User: How can an antibody grip a site where oily and aromatic side chains lie among charges of both signs? It has to cover the greasy parts while finding partners for the polar groups it shields from water. The target is a bacterial transposase, possibly just one domain of it.

Target sequence: MIQKISAPVSVETVYDHRKRTVTPRRIFWDGQIFRIAQVGLHHTFREGRTLFHIFSVTAQNLSFRLRLDTDSLFWTLEEISDGLTD

Starting antibody Fv: VH: QVQLVQSGAEVKKPGASVKVSCKASGYTKKIETINWVRQAPGQGLEWMGWILLFLGHANYAQKVQGRVTMTADTSTSTAYMDLRSLRSDDTAVYYCARLLFENGELIGMVWGQGTTVTVSS VL: DIVMTQTPLSLSVTPGQPASISCKSSQSLEDFLGDYFRYWYLQKPGQPPQLLIYKVSNRASGVPDRFSGSGSGTDFTLKISRVEAEDVGIYYCMQLDDTPYTFGQGTKVEIK

In silico complex, binder last:
Amino acid sequence: MIQKISAPVSVETVYDHRKRTVTPRRIFWDGQIFRIAQVGLHHTFREGRTLFHIFSVTAQNLSFRLRLDTDSLFWTLEEISDGLTD
Amino acid sequence: QVQLVQSGAEVKKPGASVKVSCKASGYTKKIETINWVRQAPGQGLEWMGWILLFLGHANYAQKVQGRVTMTADTSTSTAYMDLRSLRSDDTAVYYCARLLFENGELIGMVWGQGTTVTVSS
Amino acid sequence: DIVMTQTPLSLSVTPGQPASISCKSSQSLEDFLGDYFRYWYLQKPGQPPQLLIYKVSNRASGVPDRFSGSGSGTDFTLKISRVEAEDVGIYYCMQLDDTPYTFGQGTKVEIK
């Protein structure tokens, strides 16, 4: 089952300057904390001048698709799925 | 503030099932996730799992997996915990609880009043 | 699983005396900002647990200032500077870092 959410979401994020990486670690959504167990797919795309990052992550047997707007640094939860892994 | 109100006490025989309800009451916002925790007489607290009301998705503690089903009715903001094949060591107070966030900060769990389930022959 | 170990499991305290309860977690799990998701609850007889301290050292609303929390790493402490009769009950530490959410064994505090 896949549910489209398209809503703002709080994400604990680590920016590691030495590895030049951004890594989401926890998702605060729906009155729950989701510690990310695995970052599956990570890709970027550009829309106009804005670079976005897309993360497909798993936490507590749910899959989350997260979007980071690199201009605003705001996260959007795009989709949730009860399919495991990605 | 939202309160969690649970169904009343139950007395069951070994082998039976029990279904405990947990209703969010109040009107500030809907309840999204319910945790279930039990406490046997004179014992500590044991987390049983949680259900995400929005998706009807549950995660169970390994110790109770296979005997418990957690469900939700989003129209009434009510969560249910159904425990099957009851044994005498399932005698406990069963709590529902939710995580409370204030200003983005996790304050902790807020608990229902508890439901006593007694399993005896 | 994150194991939470409380000591002592029982305290008998003369009214007005201090009390101290220790909680050790099997994993540190500090967040990026140095915060620990460690919580203290009091369960009075016949009642559900009620929050005393959130995130190590923060008192919950309405909790008297005689209660304080401290700690870091794997070691956390709840202190009651002057125990009163209404403080009788079982104290639990709890972690909310990862499921399964886990509790210490509980510390029963009684008035002597």
């Amino acid at each position: 089952m896949i549910q489209k959410i398209s809503a703002p979401v709080s994400v604990e994020t680590v920016y590691d300057h030495r590895k030049r990486t951004v890594t989401p670690r926890r998702i605060f959504w729906d009155g729950q904390i989701f510690r990310i167990a695995q970052v599956g797919l990570h890709h970027t795309f550009r829309e106009g001048r804005t670079l976005f990052h897309i993360f497909s992550v798993t936490a507590q047997n749910l899959s989350f698709r997260l979007r980071l707007d690199t201009d605003s640094l705001f996260w959007t939860l795009e989709e949730i799925s009860d399919g495991l892994t990605d | 503030q939202v309160q969690l109100v649970q169904s009343g006490a139950e007395v069951k025989k070994p082998g039976a099932s029990v279904k405990v309800s947990c209703k969010a009451s109040g009107y500030t916002k809907k309840i999204e996730t319910i945790n279930w925790v039990r406490q046997a007489p004179g014992q500590g607290l044991e987390w049983m799992g949680w259900i995400l009301l929005f998706l009807g998705h549950a995660n169970y503690a390994q110790k109770v997996q296979g005997r418990v089903t957690m469900t939700a009715d989003t129209s009434t903001s009510t969560a249910y915990m159904d425990l099957r094949s009851l044994r005498s060591d399932d005698t406990a107070v069963y709590y529902c609880a939710r995580l409370l966030f204030e200003n983005g900060e996790l304050i902790g769990m807020v608990w229902g009043q508890g439901t006593t389930v007694t399993v005896s022959s | 699983d994150i194991v939470m170990t409380q000591t002592p499991l029982s305290l008998s305290v003369t009214p007005g005396q201090p009390a101290s309860i220790s909680c050790k977690s099997s994993q540190s799990l500090e967040d990026f900002l140095g915060d620990y998701f460690r919580y203290w609850y009091l369960q009075k007889p016949g009642q559900p647990p009620q929050l005393l301290i959130y995130k190590v050292s923060n008192r919950a609303s309405g909790v008297p200032d005689r209660f304080s929390g401290s700690g870091s790493g794997t070691d956390f402490t709840l202190k009651i500077s002057r125990v009163e009769a209404e403080d009788v009950g079982i104290y639990y530490c709890m972690q909310l870092d990862d499921t399964p959410y886990t509790f210490g064994q509980g510390t029963k505090v009684e008035i002597k």

Expert: The site is mostly strands, with Phe28, Trp29 and Ile33 close to Arg26, Gln32 and a loop carrying Asp30. Every structure and binding effect here is computed, not measured. HC and LC mark the antibody's heavy and light chains, and numbering runs sequentially along each chain.

User: Is LC p.Pro100Gly likely to make the binder stickier?

Expert: Yes, likely much stickier, and it becomes the baseline. The proline in CDR-L3 has no steady target contact, and glycine only grazes target Gln32, but the pose shifts. HC Thr33 gains hydrogen bonds to target Asp30, while HC Glu32 no longer holds its negative charge near that aspartate. HC Trp50 lets go of target Gln60. Glycine's flexibility may let the antibody settle into a better fit.

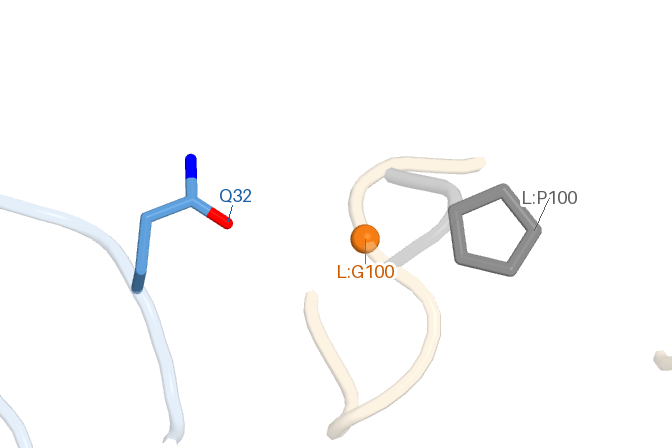
LC p.Pro100Gly near target Gln32, with the old binder laid onto the new pose, the old residue gray, the new one orange and the target blue. Throughout, dashed lines are the polar contacts of just the one model drawn; only those that persist from model to model count as bonds in the text.

User: Should I be worried or hopeful about HC p.Phe54Gln?

Expert: Neither, as it is predicted to leave binding alone. The CDR-H2 phenylalanine rests against target Met1 and Gln3, which glutamine only brushes. Contacts gained at target Gln3 through Ile5 may offset others lost at Trp29 and Asp30. The baseline stays.

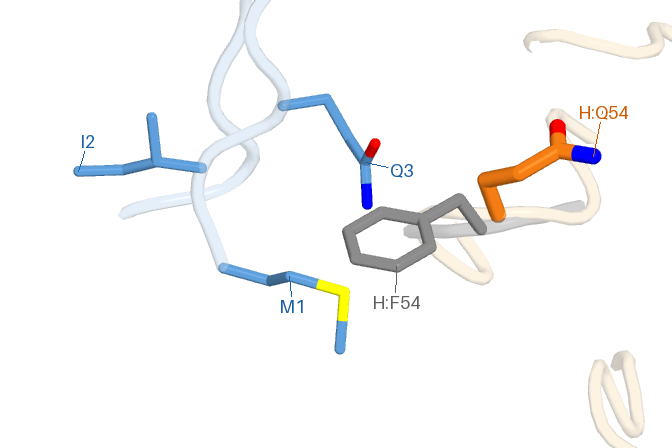
HC p.Phe54Gln beside target Met1, Ile2 and Gln3.

User: Would LC p.Tyr101Phe bind any differently from the baseline?

Expert: Yes, more weakly in the prediction, so tyrosine stays. This CDR-L3 residue hydrogen-bonds to the backbone of target Gly31. Phenylalanine keeps the ring but lacks the hydroxyl, and merely skims target Gly31 and Gln32. The missing bond is the likely cost.

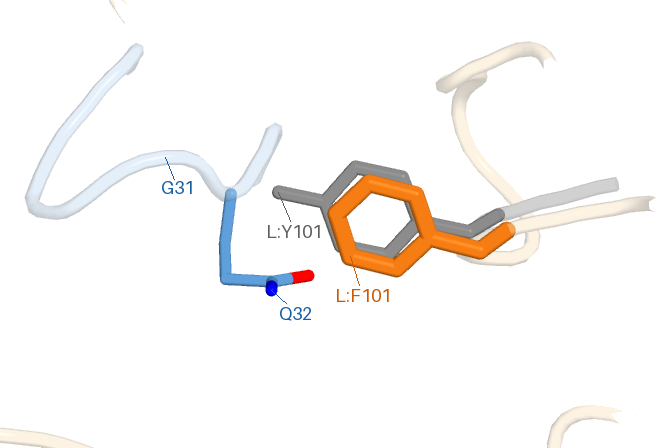
LC p.Tyr101Phe beside target Gly31 and Gln32.

User: Evaluate the effect of LC p.Asp31Gln on affinity.

Expert: No discernible effect is predicted, and the baseline stands. This CDR-L1 position bonds to target Arg26 through its backbone, which glutamine does too, so the acidic side chain seems dispensable. LC Leu33 adds a backbone hydrogen bond to target Glu12 without evident benefit.

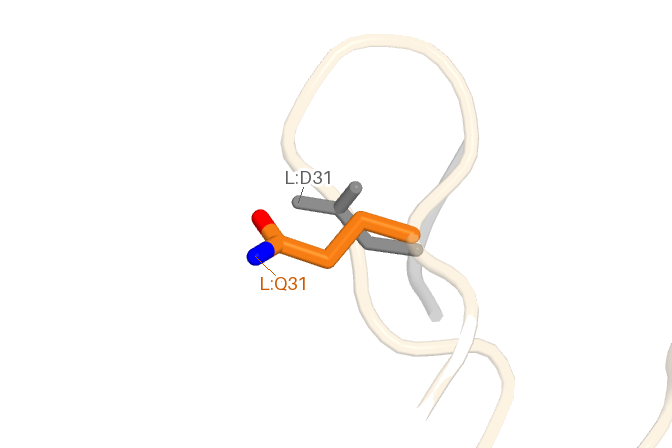
LC p.Asp31Gln, with no target residue close enough to draw.

User: Is HC p.Ile31Val/p.Glu32Tyr/p.Asn103Gly with LC p.Glu30Asn likely to be stickier?

Expert: Yes, likely stickier, and all four mutations carry forward. HC positions 31 and 103 have no steady contact before or after. In CDR-H1, HC Glu32 lies against target Trp29 and Asp30, whereas tyrosine just grazes Asp30. LC Asn30 newly brushes target Arg26.

Salt bridges appear elsewhere, from HC Arg98 to target Asp30 and from LC Asp98 to target Arg26. Removing an acid beside target Asp30 plausibly helps, but this trial isolates no single mutation.

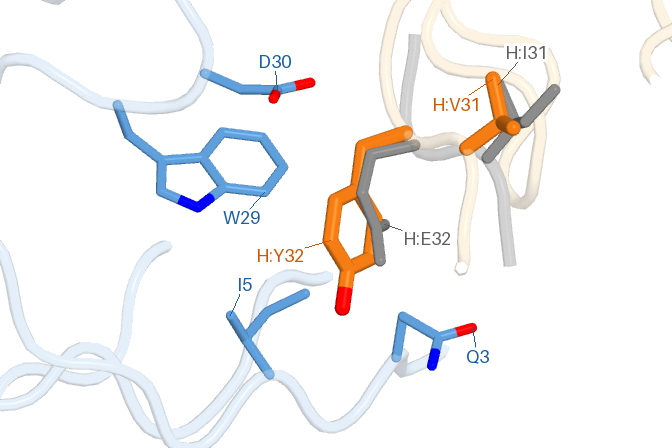
HC p.Ile31Val/p.Glu32Tyr near target Gln3, Ile5, Trp29 and Asp30.

User: Should I be worried or hopeful about LC p.Phe32Glu/p.Leu96Asp?

Expert: Worried: binding is predicted to worsen greatly, so the pair is dropped. LC Phe32 in CDR-L1 spreads across target Glu12, Arg26, Ile27, Phe28 and Ile33. Glutamate gives that up and puts a like charge near Glu12. In CDR-L3, LC Leu96 covers target Phe28 and Ile33, while aspartate keeps only Ile33. The hydrogen bond and salt bridge to target Arg26 also go. Acids probably suit this greasy patch poorly, though their separate costs are unknown.

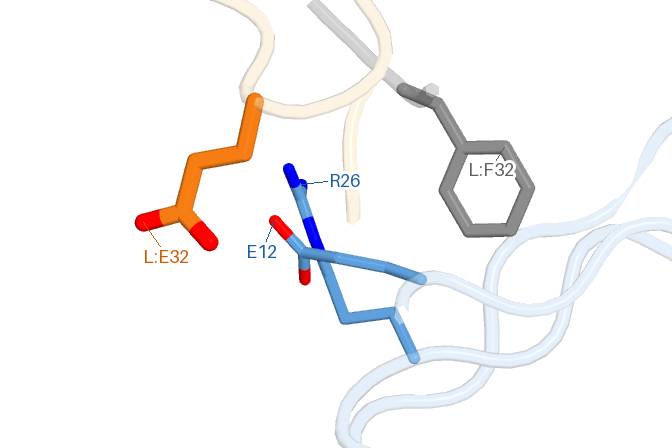
LC p.Phe32Glu near target Glu12 and Arg26, with the old binder laid onto the new pose.

User: Would LC p.Leu33Phe change how strongly the antibody binds?

Expert: No, modelled binding is essentially the same, and leucine stays. Both side chains at this CDR-L1 position meet target Ser10, but the ring trades target Glu12 for Phe28. The HC Arg98 salt bridge and the LC Asp31 backbone bond disappear, perhaps cancelling any gain from aromatic contact.

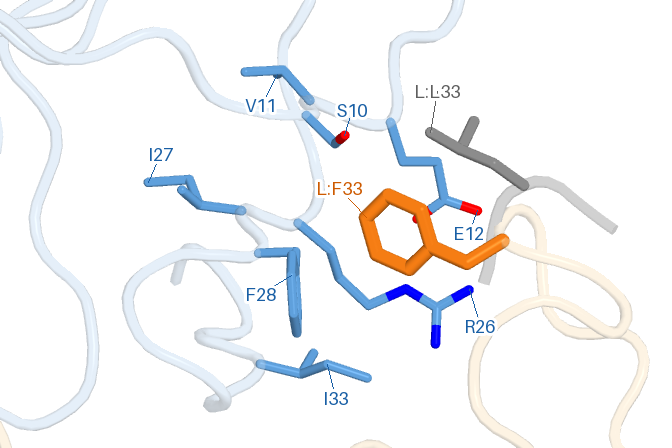
LC p.Leu33Phe among target Ser10, Glu12, Arg26 and Phe28.

User: Evaluate what HC p.Leu55Met does to affinity.

Expert: Computed affinity shows no discernible change, so the baseline holds. The CDR-H2 leucine sits against target Met1, Ile80 and Ser81. Methionine keeps these and also reaches target Gln3 and Asp82, but such polar neighbours may offer little to a hydrophobic side chain.

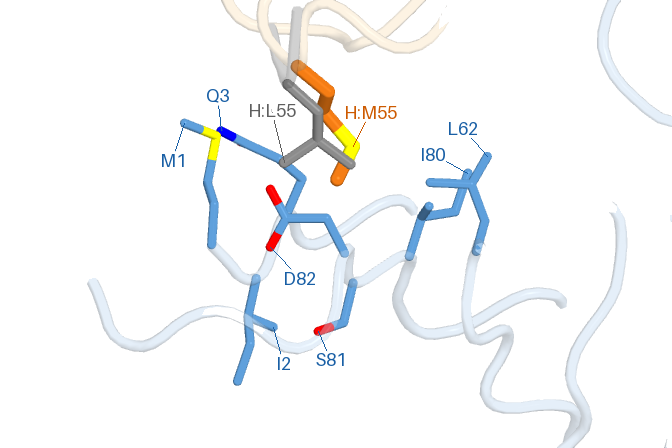
HC p.Leu55Met among target Met1, Gln3, Ile80, Ser81 and Asp82.

User: Is HC p.Lys30Glu/p.Phe54Tyr likely to make the binder stickier?

Expert: No, likely unchanged, and neither is kept. HC Lys30 in CDR-H1 hardly reaches target Gln3, and glutamate makes no steady contact. HC Tyr54 replaces phenylalanine's packing against Gln3 with a backbone hydrogen bond. The light chain gains contact with target Gln32, while HC Leu55 leaves target Ile80 and the HC Arg98 salt bridge opens, apparently an even trade.

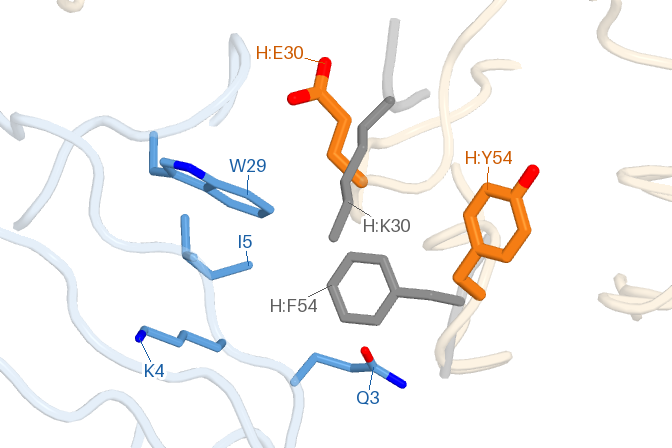
HC p.Lys30Glu/p.Phe54Tyr near target Gln3, Lys4, Ile5 and Trp29.

User: Should HC p.Lys29Ser with LC p.Asp31Gly/p.Phe32Glu/p.Tyr101Glu worry or encourage me?

Expert: Binding is predicted to worsen, so the baseline stays. HC position 29 has no steady contact either way, but all three light-chain positions disengage. Gone are the backbone bond to target Arg26, the ring's packing around target Phe28 and Ile33, and the tyrosine's bond to target Gly31. The loss of the aromatics fits earlier trials, although the blame cannot be apportioned.

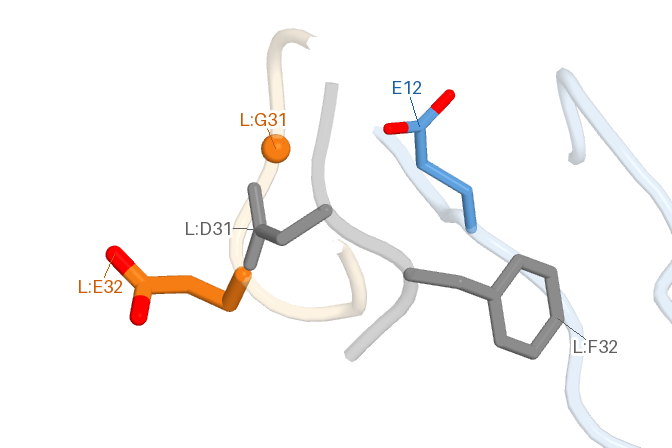
LC p.Asp31Gly/p.Phe32Glu near target Glu12, with the old binder laid onto the new pose.

User: Would LC p.Asp31Ser/p.Asp97His bind any differently from the baseline?

Expert: No, essentially no differently in the model, and the pair is set aside. LC Ser31 loses the backbone bond to target Arg26 and only skims that residue and Glu12. LC position 97 in CDR-L3 grazes target Ile33 with either side chain. Neither aspartate seems essential.

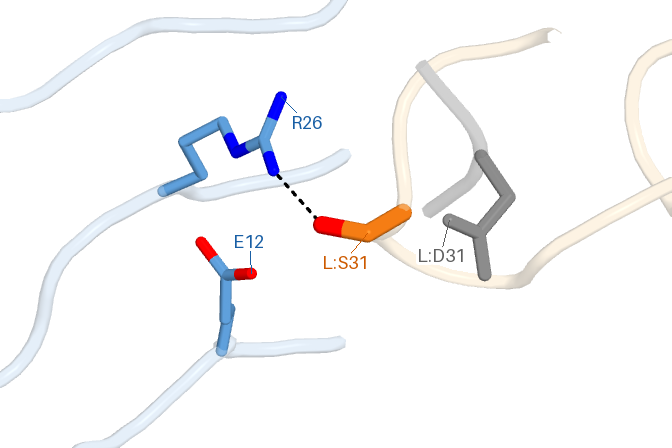
LC p.Asp31Ser beside target Glu12 and Arg26.

User: Evaluate the effect of HC p.Leu99Phe with LC p.Asp31Ser/p.Leu33Phe.

Expert: Predicted affinity increases, making this the baseline. HC Phe99 in CDR-H3 lies against target Gly31, as leucine does. LC Ser31 gives up the bond to target Arg26, while LC Phe33 leans on that arginine in place of leucine's partners, Ser10 and Glu12. HC Thr33 gains a hydrogen bond to target Gln32, and HC Asn59 loses one to target Gln60.

Both light-chain mutations appear in earlier neutral trials, which points toward HC Phe99, perhaps because a flat ring fits well over glycine. It is not tested alone, however, and the combination may be what matters.

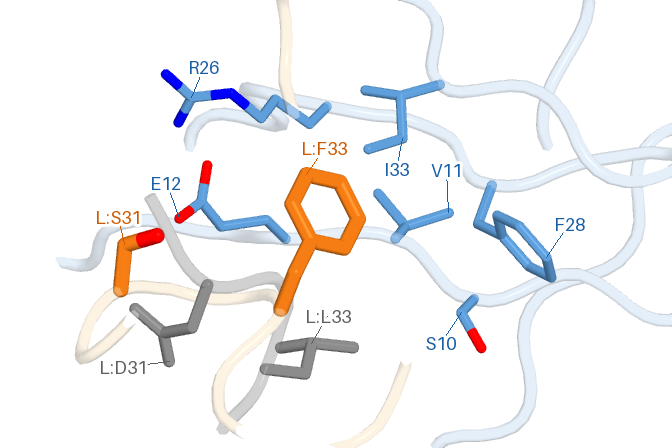
LC p.Asp31Ser/p.Leu33Phe near target Ser10, Glu12, Arg26 and Phe28.

User: Is HC p.Trp50Ser/p.Leu55Trp/p.His57Tyr likely to be stickier?

Expert: No, likely less sticky, so these CDR-H2 mutations are dropped. HC Ser50 still hydrogen-bonds to target Gln32 but loses tryptophan's cover of Gln32 and Phe34. HC Trp55 leaves target Met1 and adds Leu62, Ser81 and Asp82. HC Tyr57 lies along target Gln60 through Leu62 without histidine's bond to the Gln60 backbone. HC Asn59 gains hydrogen bonds as HC Asn35 loses one. The new contacts apparently fail to repay the losses, but no one mutation can be blamed.

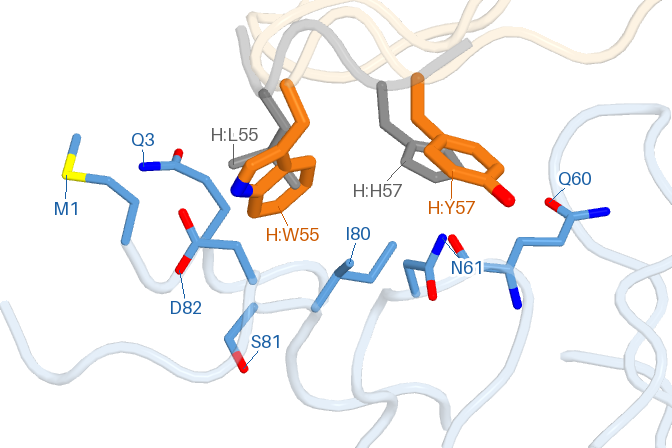
HC p.Leu55Trp/p.His57Tyr near target Met1, Gln3, Gln60, Asn61 and Ile80.

User: Should I be worried or hopeful about HC p.Thr33Leu with LC p.Tyr39Ser/p.Leu96Ala?

Expert: Worried, since binding is expected to weaken, and the baseline holds. HC Thr33 in CDR-H1 hydrogen-bonds to target Asp30 and Gln32. Leucine rests against target Trp29 and Asp30 but, lacking a hydroxyl, keeps only the bond from its own backbone. LC Ser39 loses a faint touch on target Phe28, and LC Ala96 leaves Phe28 and scarcely reaches Ile33. Lost polar bonds and lost hydrophobic cover could both contribute.

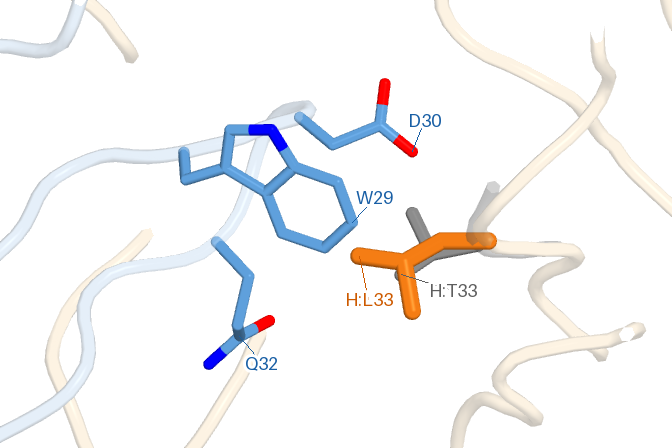
HC p.Thr33Leu beside target Trp29, Asp30 and Gln32.

User: Would HC p.Phe54Gln with LC p.Asn58Asp bind any differently?

Expert: Yes, more strongly by prediction, and both are kept. HC Gln54 gives up target Met1 but stays against Gln3 and adds a backbone hydrogen bond to it, while HC Leu52 gains target Ile80. LC position 58 in CDR-L2 has no steady contact before or after, so contacts cannot explain any part it plays. The glutamine alone is neutral on an earlier baseline, so the gain may depend on the aspartate or on the intervening mutations.

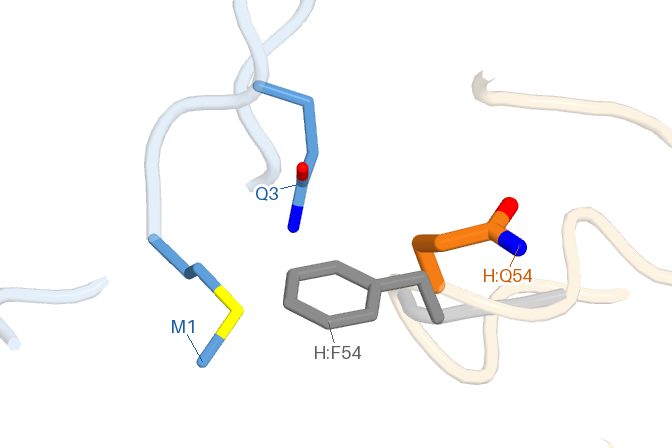
HC p.Phe54Gln beside target Met1 and Gln3.

User: Which design comes out best overall?

Expert: That last one, which is predicted to bind far better than the start and has a confidently modelled interface. It carries HC p.Ile31Val/p.Glu32Tyr/p.Phe54Gln/p.Leu99Phe/p.Asn103Gly and LC p.Glu30Asn/p.Asp31Ser/p.Leu33Phe/p.Asn58Asp/p.Pro100Gly.

Final sequence: VH: QVQLVQSGAEVKKPGASVKVSCKASGYTKKVYTINWVRQAPGQGLEWMGWILLQLGHANYAQKVQGRVTMTADTSTSTAYMDLRSLRSDDTAVYYCARFLFEGGELIGMVWGQGTTVTVSS VL: DIVMTQTPLSLSVTPGQPASISCKSSQSLNSFFGDYFRYWYLQKPGQPPQLLIYKVSDRASGVPDRFSGSGSGTDFTLKISRVEAEDVGIYYCMQLDDTGYTFGQGTKVEIK

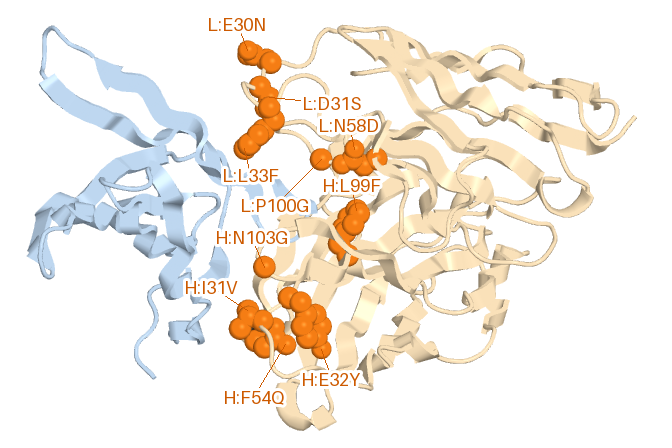
The whole final complex, with the target pale blue, the binder pale orange and side chains that differ from the start as orange spheres.

User: What does this target want from a binder?

Expert: The predictions favor hydrogen-bond partners for target Asp30, Gly31 and Gln32, with hydrophobic cover around them. The hydroxyls of LC Tyr101 and HC Thr33 supply such bonds, though only the tyrosine is tested alone. Cover comes from HC Trp50 over target Gln32 and Phe34, HC Phe99 and Phe101 over target Gly31, and LC Phe37 and Leu96 over target Phe28 and Ile33. LC Phe32 ends up against target Val11 and Glu12, and LC Asp98 pairs with target Arg26 and Arg35. Glycine at LC 100 is the clearest single predicted gain, probably through loop freedom.

There is room for variation at LC 31 and 33 and at HC 54 and 55. The predictions disfavor removing the LC Tyr101 hydroxyl and, on the evidence of combined mutations, placing acids at LC 32 or 96, shrinking HC Trp50 or LC Leu96, or making HC Thr33 purely hydrophobic.